Fitting a minibinder to the G domain of RsgA

A mostly helical patch, where aromatic and aliphatic side chains lie among acidic ones, is the surface that this 86-residue minibinder covers with three beta strands. The patch belongs to the CP-type G domain of RsgA, a small ribosomal subunit biogenesis GTPase from Flavobacterium psychrophilum.

Target sequence: LSHQMHIIASNLDYVFLLITINNPPTTTNFIDRFLVTAQAYGIETILVFNKIDTYNEAMLDEQLFMQYIYQEIGYKCLRVSSTEGKGIEELKNIMKNKVTMFSGHSGVGKSTLVNAMEPTLHLKTKTISEQSKQGQHTTTFAEMYDLSFGAQIIDTPGIKGF

Starting binder sequence: MLNYLKIIHASKKLGIYKFGVVVRRKKGGKTESFLVVLFKEEGKEFDAEIEDAEGLDEKDIKNLKKLIEENKDKFKEEARKVDENQ

Modelled complex:
Amino acid sequence: LSHQMHIIASNLDYVFLLITINNPPTTTNFIDRFLVTAQAYGIETILVFNKIDTYNEAMLDEQLFMQYIYQEIGYKCLRVSSTEGKGIEELKNIMKNKVTMFSGHSGVGKSTLVNAMEPTLHLKTKTISEQSKQGQHTTTFAEMYDLSFGAQIIDTPGIKGF
Amino acid sequence: MLNYLKIIHASKKLGIYKFGVVVRRKKGGKTESFLVVLFKEEGKEFDAEIEDAEGLDEKDIKNLKKLIEENKDKFKEEARKVDENQ
């Protein structure tokens, strides 16, 4: 596992940590643990606050407070909405000529966000009734996908159909 | 137009106050909220420098400067609280 992460890390320019305030709630404890791990592997992390179009005023305040905290520490932060297109072009520009990976809790909108950037890449969202594919023979621990705007995405084993 | 201002954080380093600020506008029945980062030198006239105002256009920036001026006593009070706590 640690060896596999070093290989992944050596191929990444950035990891994007997707964060939502609810559905699911992403805690600062989770973010902090992720950032410590990423730093230990020498992986640069960009925080991406997703689904911002769905938040009421109190949730927007919470999102912006969380963003301020991590910006103060020195992390780059983005705000995006797949349905309104907010932040999508900025994200694509950051990804151009880079190798990146998206991470975060199940349900943060990874597949929807990637589809918004690359509609010809068919992604399947994970359902609550589906825990994992059983009986898989895969021998790879990561897959790389090319996007039409000159970006590459690394994905972990078990995700198909970007 | 921007019509809401809330200071969410204040700190001081090397004689410079730093403020994290949420501002809002309503557009088409939707509330849009923005993070603004301001700096102000200790001991000078209030003239907060806007460092980060992502998502605000030129008209918004003029409105923001007016909103900051209208709320300058809030910034002074937050600066005083920072000075008390070091």

Every structure and outcome here comes from computer prediction, with nothing measured in the lab. Each round makes one or two replacements in the parent sequence, meaning the best design so far, and compares the result with it.

The first round tries V22A on the binder's second strand, where Val22 rests against the target's Leu64. Predicted affinity is far lower. The variant has no reliable placement on the target, so its contacts cannot be read. Alanine lacks valine's two methyl branches and probably leaves a gap beside Leu64.

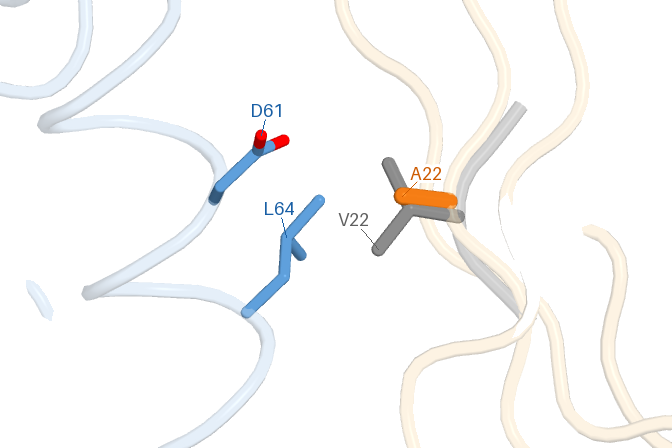
V22A is overlaid on the parent's pose, with the old side chain in gray, the new one in orange and target residues Asp61 and Leu64 in blue. In every panel, a dashed line is a polar contact in that particular model; the discussion ignores those that don't recur across predictions.

Next comes Y4L on the first strand, where Tyr4 only grazes the target's Asp61. The replacement is predicted to be harmful. The binder's position becomes uncertain, which the loss of such a faint contact does not readily explain.

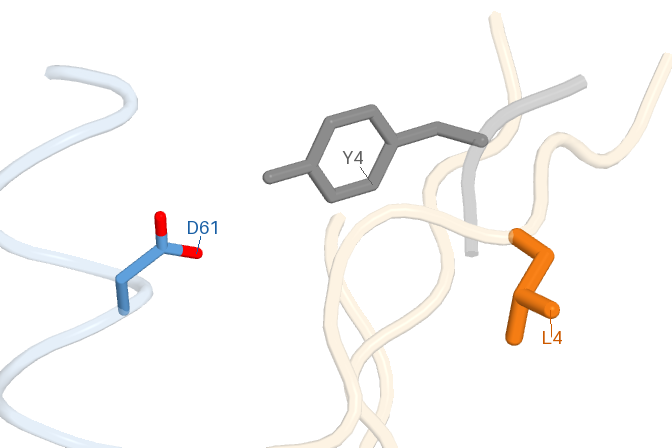
Y4L is shown with target residue Asp61.

On the third strand, L35F changes a leucine that lies against the target's Gln67 and Tyr68. This variant is expected to be a much weaker binder. No dependable complex emerges. Phenylalanine is also hydrophobic, but its large, flat ring may not fit the space that leucine fills.

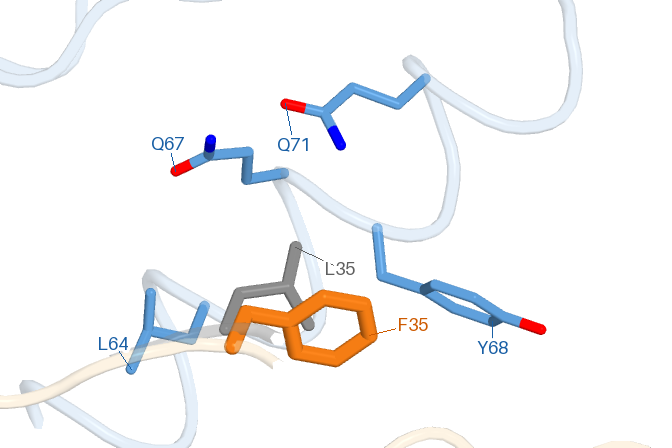
L35F appears among target residues Leu64, Gln67, Tyr68 and Gln71.

K18H+R24K alters two basic residues on the second strand. Lys18 forms a salt bridge with the target's Glu72, while Arg24 pairs with the target's Glu57 and Asp61 and hydrogen bonds to the Glu57 backbone. The calculation strongly disfavors the combination and finds no clear binding mode. Histidine is mostly uncharged at neutral pH, and lysine spans two acids less easily than arginine, so either replacement could be responsible.

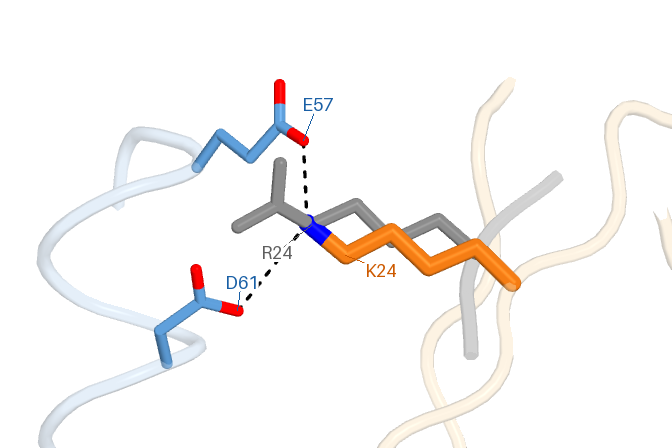
R24K is drawn beside target residues Glu57 and Asp61.

In H9F+K26A, the first strand gives up His9, which touches and hydrogen bonds to the target's Tyr68, and the second gives up Lys26, which just brushes the target's Glu57. The pair is predicted to be very damaging, leaving the binder without a settled position. Phenylalanine cannot make histidine's hydrogen bond, a plausible cause, though the two replacements are not tested apart.

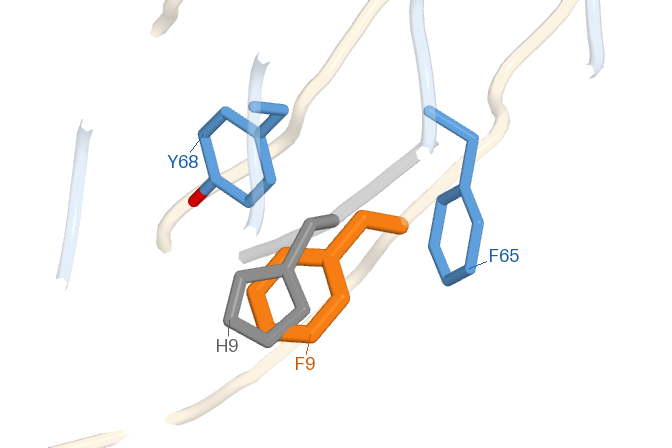
H9F is shown next to target residues Phe65 and Tyr68.

L35Q puts an amide in place of the leucine that meets the target's Gln67 and Tyr68. Predicted affinity is much lower, and the modelled complex is unreliable. A polar group is costly to bury without hydrogen bond partners, which may be the difficulty here.

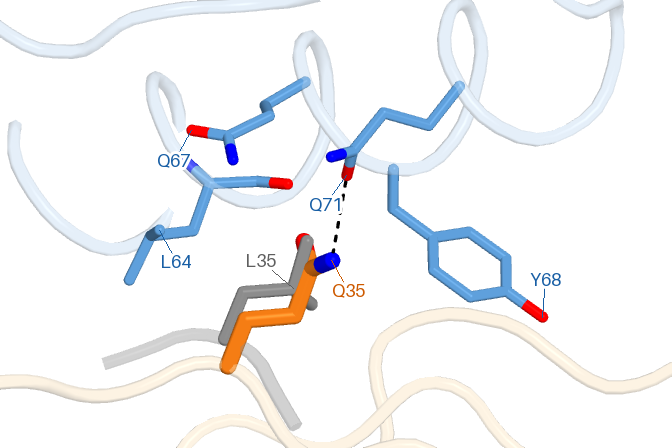
L35Q appears with target residues Leu64, Gln67, Tyr68 and Gln71.

G20A adds a methyl group to the second strand, where Gly20 hardly reaches the target's Tyr68. It is predicted to be helpful and becomes part of the parent sequence. Ala20 now sits against Tyr68, probably filling a small hollow, and alanine may also steady the strand by being less flexible than glycine. The gain comes despite three lost contacts: the binder's Arg24 loses its salt bridge to the target's Glu57, the binder's Thr31 stops packing against that glutamate, and the binder's Leu35 eases away from the target's Gln67.

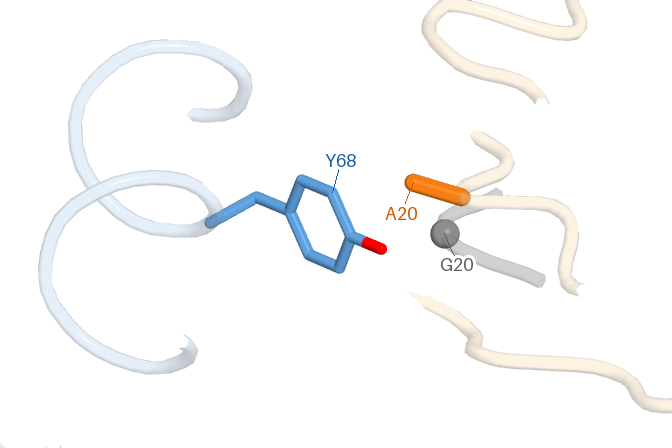
G20A is drawn with target residue Tyr68.

A20L+R24Y enlarges that alanine next to the target's Tyr68 and replaces the arginine that engages the target's Glu57 and Asp61. A far weaker binder is expected, with no trustworthy pose. Leucine may crowd the ring of Tyr68, and tyrosine offers the acids no positive charge. Their separate effects are unknown.

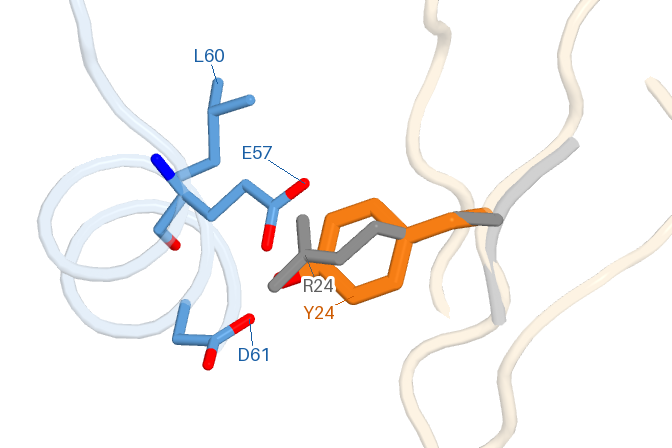
R24Y is overlaid on the parent's pose near target residues Glu57, Leu60 and Asp61.

A20F+K30V again changes the alanine facing the target's Tyr68, together with third-strand Lys30, which skims the target's Glu84. These replacements are predicted to be very harmful, and the binder cannot be placed with confidence. The likelier cause is a phenyl ring in a space suited to a methyl group, although K30V may contribute.

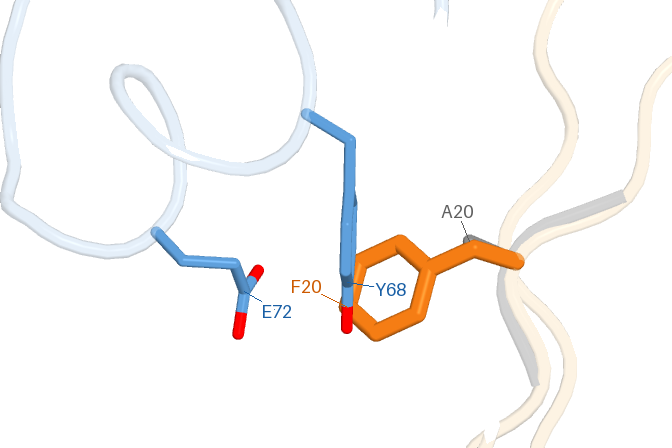
A20F is overlaid on the parent's pose beside target residues Tyr68 and Glu72.

I8D+F34M involves first-strand Ile8, which leans on the target's Phe65, and third-strand Phe34, which has marginal contact with the target's Leu64. The pair is heavily disfavored by the calculation, and no convincing interface forms. Aspartate would press a charge against a nonpolar ring. Losing Phe34 might also disturb the binder's own fold.

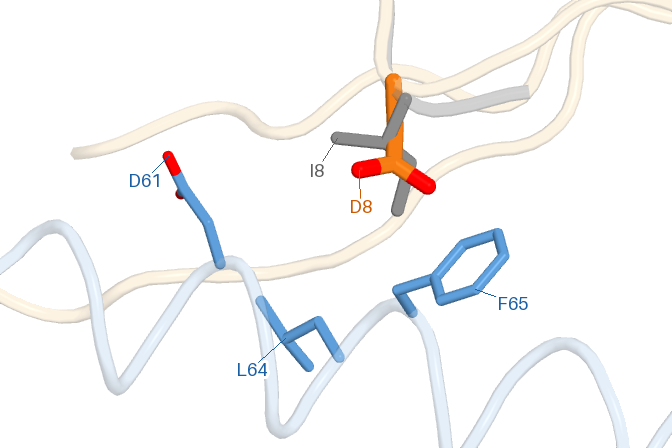
I8D is overlaid on the parent's pose with target residues Asp61, Leu64 and Phe65.

L35I swaps in an isomer of Leu35, which in the current parent sequence rests on the target's Tyr68. Predicted affinity is far lower, with no well-defined complex. Size and hydrophobicity hardly change, so shape is the probable reason: isoleucine branches one carbon closer to the backbone.

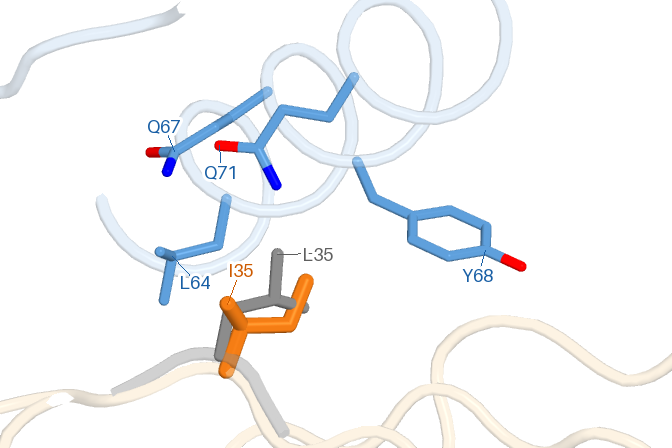
L35I is shown among target residues Leu64, Gln67, Tyr68 and Gln71.

N3Y+Y4E changes neighbors on the first strand, where Asn3 has no consistent target contact and Tyr4 lightly touches the target's Asp61. The combination is predicted to be highly advantageous, and both replacements join G20A in the parent sequence. Neither Tyr3 nor Glu4 contacts the target steadily, so direct contacts do not explain the gain, and neither can take the credit alone.

Elsewhere, the binder's Lys18 now reaches the target's Tyr68. The binder's Arg24 trades its hydrogen bond to the backbone of the target's Glu57 for a renewed salt bridge, and the binder's Leu35 regains the target's Gln67. The pair may act indirectly, by adjusting how the strands sit on the surface.

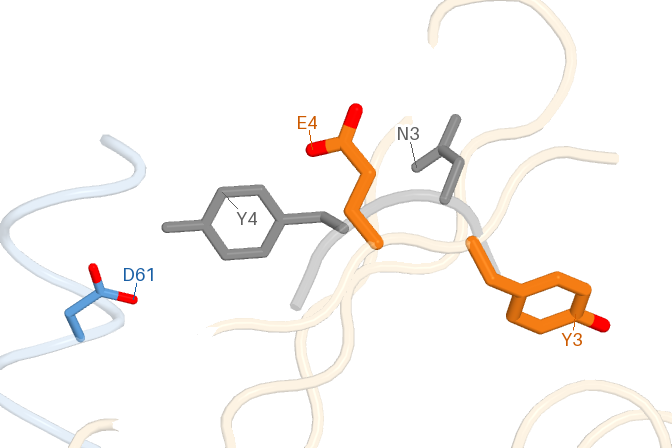
N3Y+Y4E is drawn with target residue Asp61.

A20G, made in this new parent sequence, removes the methyl group lying against the target's Tyr68. The result is expected to be a much weaker binder. Gly20 scarcely meets Tyr68, and the binder's Lys18 loses its contact with that ring too. The binder's Tyr3 gains a hydrogen bond to the target's Glu57 and its Ser33 settles against the target's Leu60, but its Glu4 comes close to the like-charged Glu57. Alanine has now outperformed glycine in two backgrounds, suggesting that its methyl group helps seat the binder.

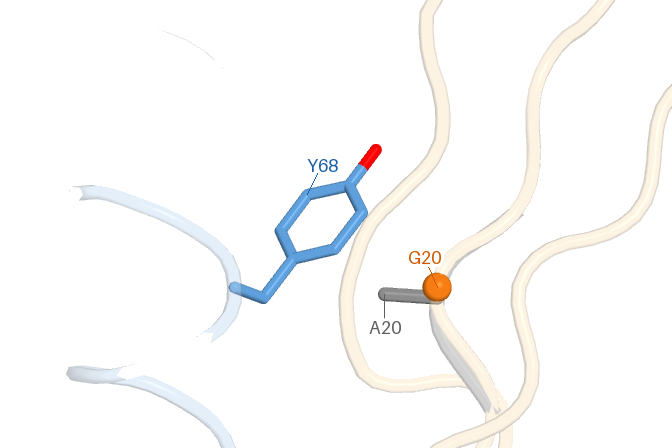
A20G appears beside target residue Tyr68.

V22G+L35K replaces the valine covering the target's Leu64 and the leucine covering its Gln67 and Tyr68. It is predicted to be severely damaging, and no reliable arrangement is found. Glycine presumably leaves a cavity, while lysine brings a charge into a largely nonpolar contact. Earlier rounds suggest that either could be enough.

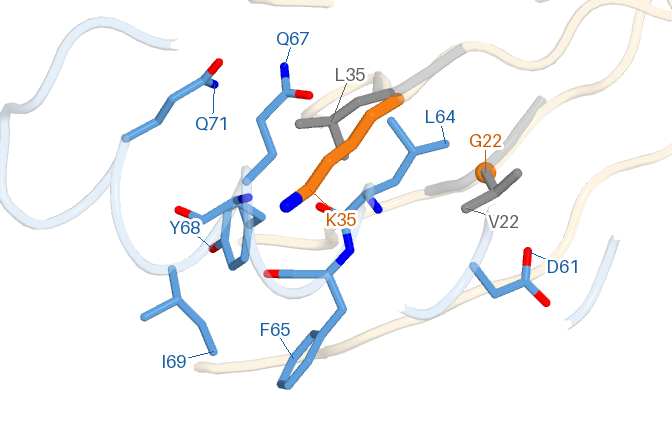
V22G+L35K is overlaid on the parent's pose among target residues including Leu64, Gln67 and Tyr68.

A20Q+R24E changes the alanine on the target's Tyr68 and the arginine bridging the target's Glu57 and Asp61. Predicted affinity is much lower, and the binding mode is unresolved. Glutamate would probably repel both acids, and glutamine may be too large for the space beside Tyr68, but the round cannot separate these effects.

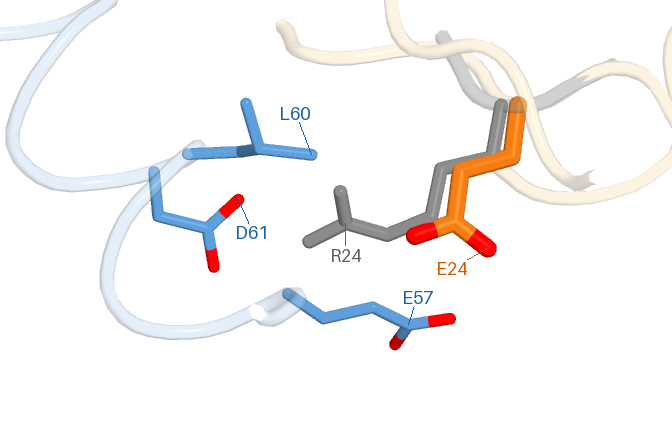
R24E is overlaid on the parent's pose near target residues Glu57, Leu60 and Asp61.

The best design overall carries N3Y+Y4E+G20A, with a confidently modelled interface and a predicted affinity far higher than that of the starting binder.

Final binder sequence: MLYELKIIHASKKLGIYKFAVVVRRKKGGKTESFLVVLFKEEGKEFDAEIEDAEGLDEKDIKNLKKLIEENKDKFKEEARKVDENQ

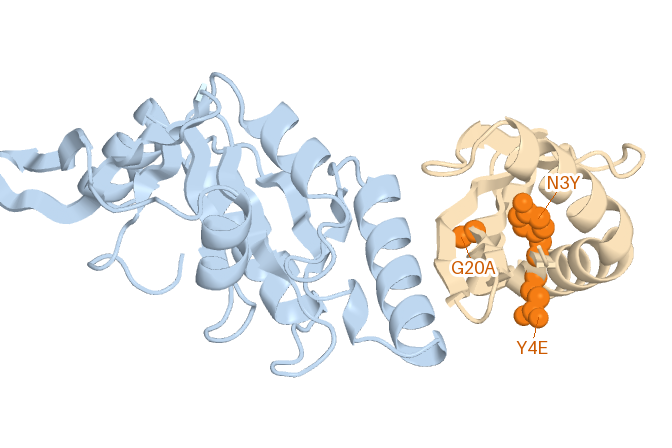
The whole final complex shows the target in pale blue and the binder in pale orange, with side chains that differ from the start as orange spheres.

The predictions favor a binder that fits closely over the target's Leu64, Phe65 and Tyr68. Single replacements give the clearest evidence: binder position 20 prefers alanine to glycine, position 22 prefers valine to alanine, and position 35 prefers leucine to phenylalanine, glutamine and even isoleucine. The binder's Ile8, His9 and Val37 complete this patch, though the first two are changed only in pairs and Val37 is untested.

Around that center, the predictions favor positive side chains facing the target's acids: binder Lys18 with target Glu72, and binder Arg24 with target Glu57 and Asp61. The binder's Lys6, never varied, also pairs with Asp61 in the final model, and its Tyr3 and Glu4 are favored together despite making no steady contact. The changes to avoid are shrinking binder position 20 or 22 and reshaping position 35. On the less certain evidence of paired replacements, the predictions also argue against bulk at position 20, a negative charge at position 8, and giving up His9, Lys18 or Arg24.